Shaping an antibody Fv against a rice cystatin

The target is the cystatin domain of cysteine proteinase inhibitor 1 from rice, Oryza sativa subsp. japonica. Its sequence is: GGVEPVGNENDLHLVDLARFAVTEHNKKANSLLEFEKLVSVKQQVVAGTLYYFTIEVKEGDAKKLYEAKVWEKPWMDFKELQEFKPVD

The binder is an antibody Fv with this starting sequence: VH: EVQLVQSGAEVKKPGESLKISCKGSGYTFTEYLTGWVRQMPGKGLEWMGDILPLLDLTYYSEKFKVQVTISADKSISTAYLQWSSLKASDTAMYYCARSSGETAGALDYWGQGTLVTVSS VL: DIVMTQTPLSLSVTPGQPASISCRSSQSLLNSYGQNALHWYLQKPGQSPQLLIYEASKRYEGVPDRFSGSGSGTDFTLKISRVEAEDVGVYYCMQIRTLPYTFGQGTKVEIK

Modelled complex:
Amino acid sequence: GGVEPVGNENDLHLVDLARFAVTEHNKKANSLLEFEKLVSVKQQVVAGTLYYFTIEVKEGDAKKLYEAKVWEKPWMDFKELQEFKPVD
Amino acid sequence: EVQLVQSGAEVKKPGESLKISCKGSGYTFTEYLTGWVRQMPGKGLEWMGDILPLLDLTYYSEKFKVQVTISADKSISTAYLQWSSLKASDTAMYYCARSSGETAGALDYWGQGTLVTVSS
Amino acid sequence: DIVMTQTPLSLSVTPGQPASISCRSSQSLLNSYGQNALHWYLQKPGQSPQLLIYEASKRYEGVPDRFSGSGSGTDFTLKISRVEAEDVGVYYCMQIRTLPYTFGQGTKVEIK
Repeated sequence: GGVEPVGNENDLHLVDLARFAVTEHNKKANSLLEFEKLVSVKQQVVAGTLYYFTIEVKEGDAKKLYEAKVWEKPWMDFKELQEFKPVD
Repeated sequence: EVQLVQSGAEVKKPGESLKISCKGSGYTFTEYLTGWVRQMPGKGLEWMGDILPLLDLTYYSEKFKVQVTISADKSISTAYLQWSSLKASDTAMYYCARSSGETAGALDYWGQGTLVTVSS
Repeated sequence: DIVMTQTPLSLSVTPGQPASISCRSSQSLLNSYGQNALHWYLQKPGQSPQLLIYEASKRYEGVPDRFSGSGSGTDFTLKISRVEAEDVGVYYCMQIRTLPYTFGQGTKVEIK
């Protein structure tokens, strides 16, 4: 389906997926970003759900925005970070 | 309306290459997992792997990972199962099937099967 | 790999009588949402498999209500309340909780 906004950025599961995205990025990039806030979520129904997060993080003393793409197949508790990049 | 149509039966010799196809129609092909399932003569079903074309992601059962290649052509809504060098033990029926989030990842639509016979 | 064990491997049923097929997994199939990643398929003679039951107990669209699924965790059952001639074939359970996905050995149902 198309990419559609999700109206609940306070949903605990979505926040957990956003935290997962930051944690996975830190492991892969050997970085120390601190999750601050889930700013917005879009989703695309696929085999499972593909989430498009905008995440506020803290890097040192600076707050920055990143976009993350996470694929979830909930039936097997699968999640995978597909993309993590700064917002311009 | 949803349909998966596979390429026709193949008779091959050991050592030959082969690429069989599975064309999906009636749905947005790239948004669903397309899986491949082997059924050896008189035997049960074995999941081989799947592909999500939207993300260009392929997963294999370890048993089949070095034996076959799974791929897709998004422009023609077609998935492929490919061998570089067939063995007699590859003789089997091969099914493609669609996995849907609506049925919790179940294989809700299946192709008609492609019989591959490899004999000297 | 999760081993799926079906019993019986074959059964012969008088038309109109019930049938029951057991499927056991070597590991729990419950996900973190409390759902069982266990599906049932029927392969009629000469045909492709078809989905009957998903998530252990949910009947797929168009499947007659004489088919029902139950169980949770590691023990699952498919029941046919009254077997009809069109129900003959091989029934498979399949787990998709953990890669690689695996099927049971199959249960052949015949009319006697």

The site has a largely nonpolar surface formed by V46, A47, W71, P74, W75 and M76, together with polar residues including H13, E72, D77, E80 and Q82. Target residues carry no prefix, while H: and L: mark the binder's heavy and light chains, each numbered sequentially. All structures and binding outcomes here are computed predictions, with no affinity measurements behind them.

Round 1 tries H:E31Y + H:G101F + H:A104F + L:Y33S, and predicted binding is essentially unchanged. H:Y31 adds a hydrogen bond to Q44, and the new CDR-H3 phenylalanines rest against V45, A47, P74 and W75. However, L:S33 loses the tyrosine's hydrogen bonds to H13 and E72 and its contact with P74. Gains and losses may cancel, and the starting design is retained.

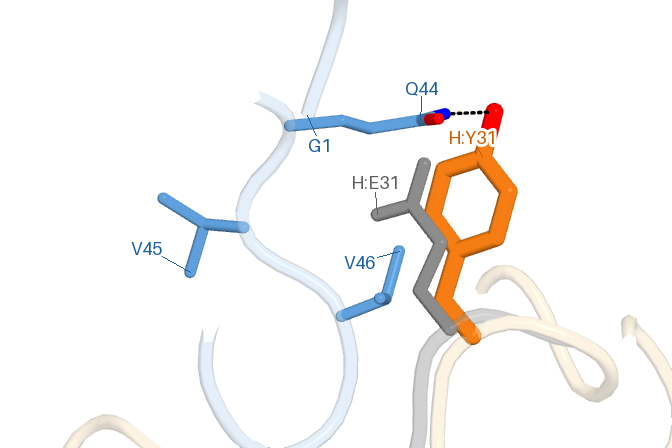
H:E31Y beside G1, Q44, V45 and V46, with the old side chain in gray, the new one in orange and target residues in blue. The close-ups each come from a single predicted structure, whose polar contacts are dashed; the description keeps to bonds found in a majority of the models.

Round 2 makes the mutation H:G105W, which is predicted to weaken binding. The CDR-H3 glycine only grazes W75, whereas tryptophan presses against V46, A47, G48 and W75. Meanwhile H:L33 loses W71 and H:L55 loses Q82, suggesting that the large ring makes its contacts by displacing others. The glycine stays.

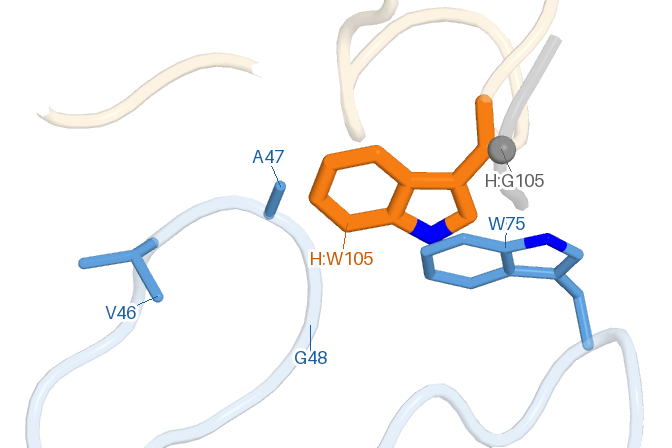
H:G105W with target residues V46, A47, G48 and W75.

In round 3, H:L33F leaves expected affinity about the same. Phenylalanine meets A47 and W71 from CDR-H1 just as leucine does, so either hydrophobic side chain seems acceptable in this setting. Nearby contacts are both gained and lost, and the mutation is not kept.

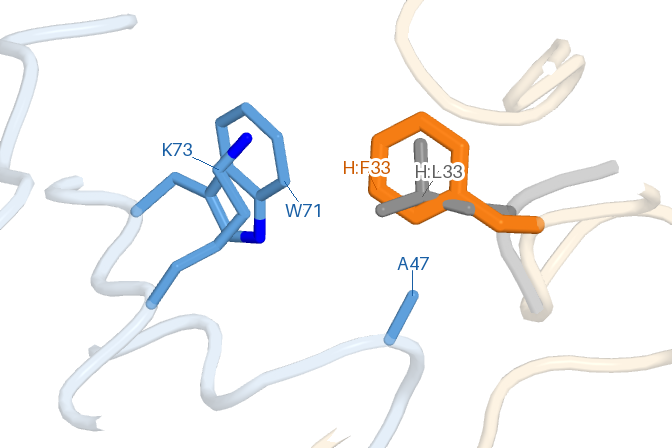
H:L33F beside A47, W71 and K73.

Round 4 tests H:G105N, a predicted loss. Asparagine lies against W75 and no contact disappears, so the contacts do not explain the result. Since two very different replacements both fare poorly, the loop may depend on glycine's small size or backbone freedom. The start remains the best design so far.

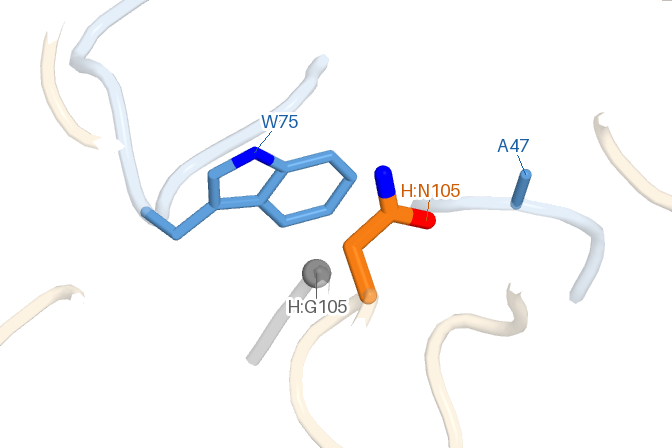
H:G105N near A47 and W75.

Round 5 combines H:L33F + L:Y33R and is expected to reduce affinity. In CDR-L1, arginine preserves the contacts with H13 and P74 and turns the hydrogen bond with E72 into a salt bridge. That looks favorable, yet H:L33F alone is neutral, which points to the arginine or the pairing. One possibility is that the salt bridge fails to repay the cost of stripping water from its charges. The pair is set aside.

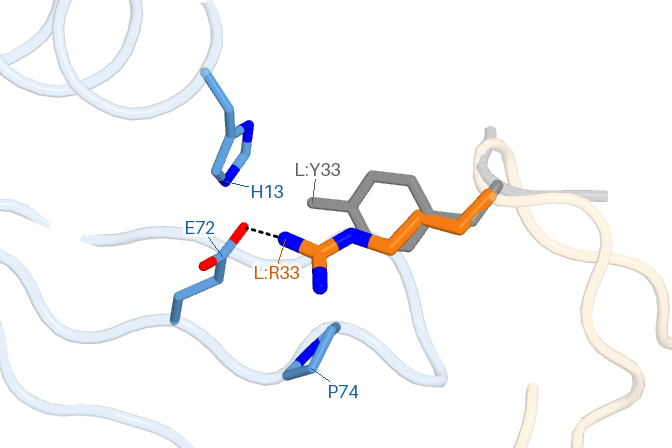
L:Y33R with target residues H13, E72 and P74.

Round 6 applies H:L33F + H:L54F + H:A104G + L:Y33R, and the set is predicted to strengthen binding. In CDR-H2, H:F54 settles against V46, which leucine only skims. H:F33 now reaches K73 as well as A47 and W71, H:L52 gains V46 and A47, and L:R33 again pairs with E72. H:G104, like the alanine before it, hardly meets W75. Comparison with round 5 implicates H:L54F, H:A104G or both, perhaps through fuller nonpolar packing and a more adaptable loop. All four mutations carry forward in the best design so far.

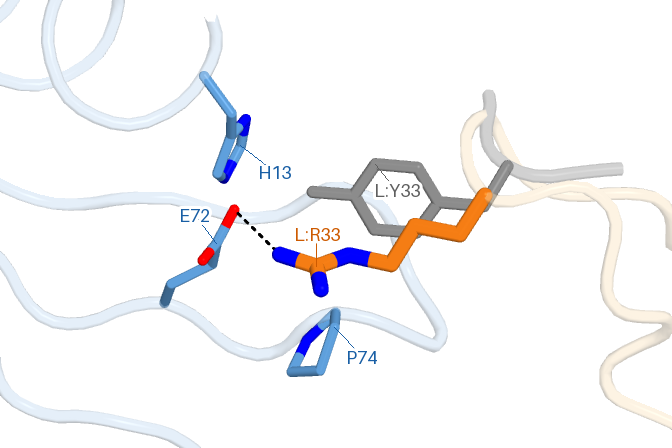
L:Y33R in the round 6 variant, beside H13, E72 and P74.

Round 7, H:E31M + L:R97I, gives a predicted loss. Methionine trades a hydrogen bond to the G1 backbone for packing against G1 and V46. In CDR-L3, isoleucine gives up the arginine's salt bridge with D77 and its hydrogen bond to the M76 backbone. Nonpolar contact seems a poor substitute for these polar links, though the two effects cannot be separated. Neither mutation is kept.

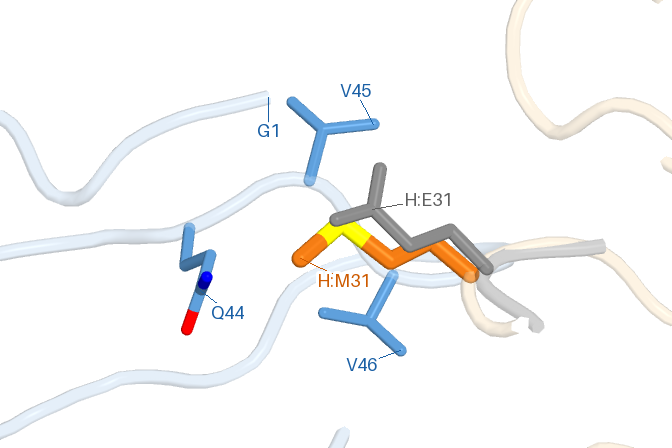
H:E31M near G1, Q44, V45 and V46.

Round 8 introduces H:F54T + H:Y59Q + H:S99I + L:A37I and is expected to reduce affinity sharply. Threonine still touches V46, and H:59 and H:99 have little contact before or after. L:I37 gains W75, but L:I96 loses it, L:L99 loses M76 and H:L52 loses V46. The damage may therefore come from disturbed packing among the loops, with no single mutation clearly responsible. The round 6 design stands.

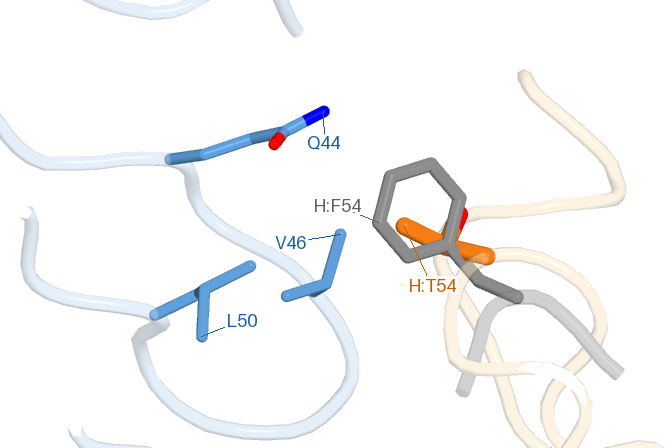
H:F54T beside Q44, V46 and L50.

In round 9, H:L57K + L:Y101L yields a predicted gain. Lysine keeps the leucine's contact with W71 while adding a salt bridge to E80 and a hydrogen bond to Q82. Its hydrocarbon stem and charged tip suit a spot where an aromatic ring adjoins polar residues. L:L101 loses the tyrosine's hydrogen bond to W75 and most of its contact with M76, but L:N31 and L:R97 gain contacts with those residues. The lysine is a plausible source of the gain, although it is not tested alone. This variant becomes the best design so far.

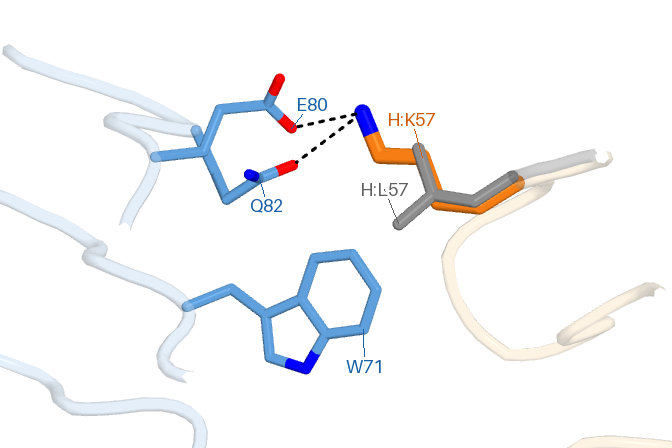
H:L57K with W71, E80 and Q82.

Round 10 tries H:E31I + H:G105L + L:S32I + L:R97T, which is predicted to weaken binding greatly. The complex cannot be modelled reliably, so its new contacts are unknown. The set removes both side chains that hold D77, the glutamate that bonds to G1 and the glycine at H:105. Any of these could contribute, and the set is discarded.

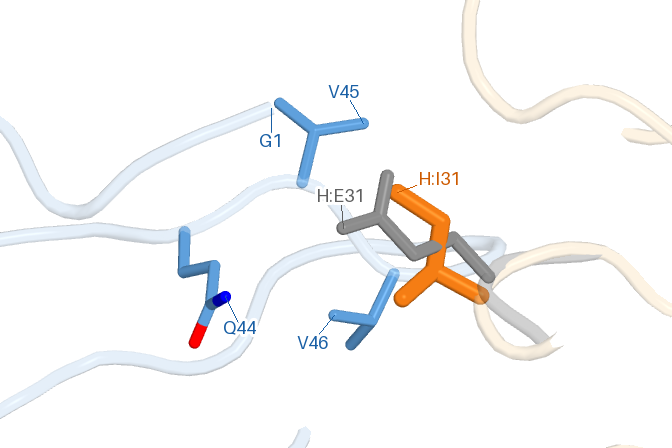
H:E31I with target residues G1, Q44, V45 and V46.

For round 11, H:F33L + H:G104S + H:A106P + L:R33Y, the result is a predicted loss. H:L33 retains A47 but loses W71 and K73, and L:Y33 offers E72 a hydrogen bond in place of a salt bridge. The two CDR-H3 positions remain largely out of contact, although serine and proline could restrict the loop's shape. The round 9 design is retained.

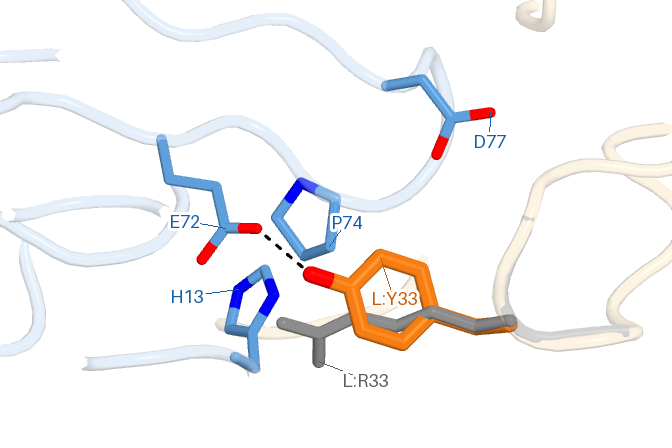
L:R33Y beside H13, E72, P74 and D77.

Round 12 uses H:F33L + H:F54L + H:G104S + L:R33Y and is expected to reduce affinity. The E72 salt bridge and the K73 contact go again, H:L54 only brushes Q44 and V46, and H:L52 loses V46 and A47. This loss occurs without the proline, supporting the value of the round 6 residues as a group, and they stay in place.

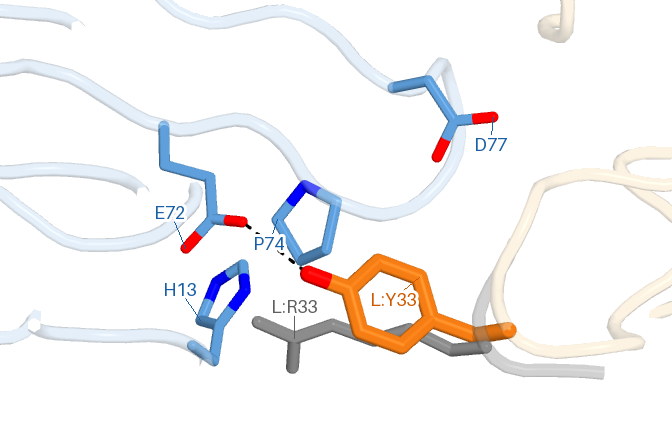
L:R33Y in the round 12 variant, with H13, E72, P74 and D77.

Round 13 combines H:F54Q + H:G104L + L:R97M + L:L99M for a large predicted loss. H:Q54 keeps V46 but loses Q44, H:L104 gains W75, and L:M99 preserves contact with M76. L:M97 can neither pair with D77 nor replace the hydrogen bond to the M76 backbone. As in rounds 7 and 10, losing this arginine is a likely contributor, though other mutations accompany it each time. None of the four is kept.

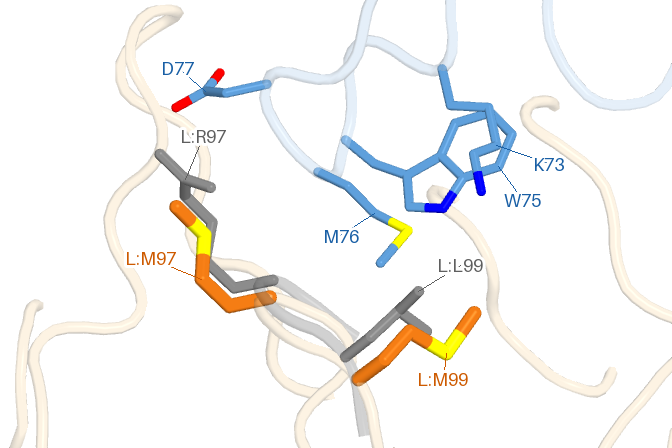
L:R97M + L:L99M near K73, W75, M76 and D77.

Round 14 makes the single mutation L:I96T, which is expected to enhance affinity. Isoleucine sits against W75, whereas the smaller, more polar threonine makes only glancing contact. H:K57 loses W71, but H:S100 now meets A47 and H:G101 forms a backbone hydrogen bond with it. Less bulk beside W75 may let CDR-H3 settle more favorably against the target. The mutation is kept.

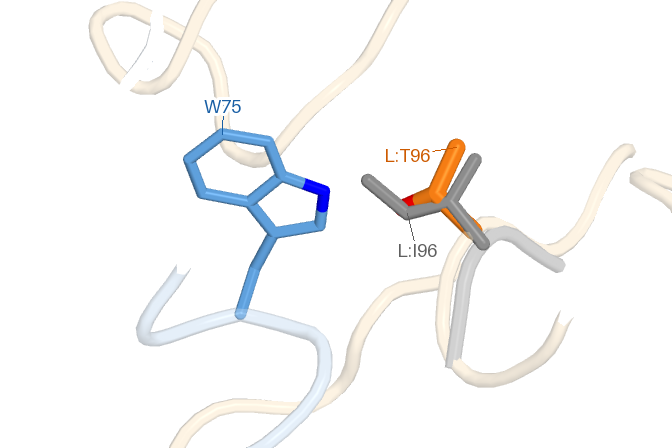
L:I96T beside W75.

The round 14 design is the best overall and is predicted to bind far more strongly than the start, with a confidently modelled interface. It carries H:L33F + H:L54F + H:L57K + H:A104G + L:Y33R + L:I96T + L:Y101L, and its sequence is: VH: EVQLVQSGAEVKKPGESLKISCKGSGYTFTEYFTGWVRQMPGKGLEWMGDILPFLDKTYYSEKFKVQVTISADKSISTAYLQWSSLKASDTAMYYCARSSGETGGALDYWGQGTLVTVSS VL: DIVMTQTPLSLSVTPGQPASISCRSSQSLLNSRGQNALHWYLQKPGQSPQLLIYEASKRYEGVPDRFSGSGSGTDFTLKISRVEAEDVGVYYCMQTRTLPLTFGQGTKVEIK

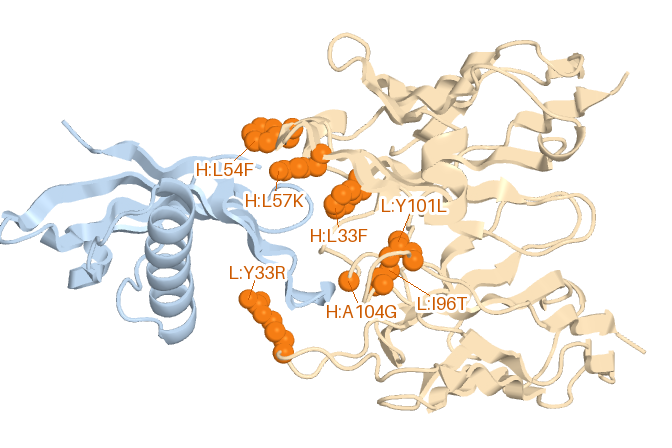
The whole final complex, with the target in pale blue, the binder in pale orange and side chains that differ from the start as orange spheres.

Against this target, the predictions favor hydrophobic side chains over V46, A47 and W71, with phenylalanine at H:33 and H:54 and leucine at H:52 and H:55, along with L:L99 against M76. They favor positive partners for the acidic residues: H:K57 for E80, L:R97 for D77 and, in the company of the other round 6 mutations, L:R33 for E72. Hydrogen bonds from H:E31, H:G101, L:N31 and L:S32 complete the interface. Near W75 they favor small residues, particularly glycine at H:105 and threonine at L:96. The changes to avoid, on these predictions, are adding a side chain at H:105, leaving D77 without its arginine, and adding bulk that wins local contacts at the expense of neighboring ones.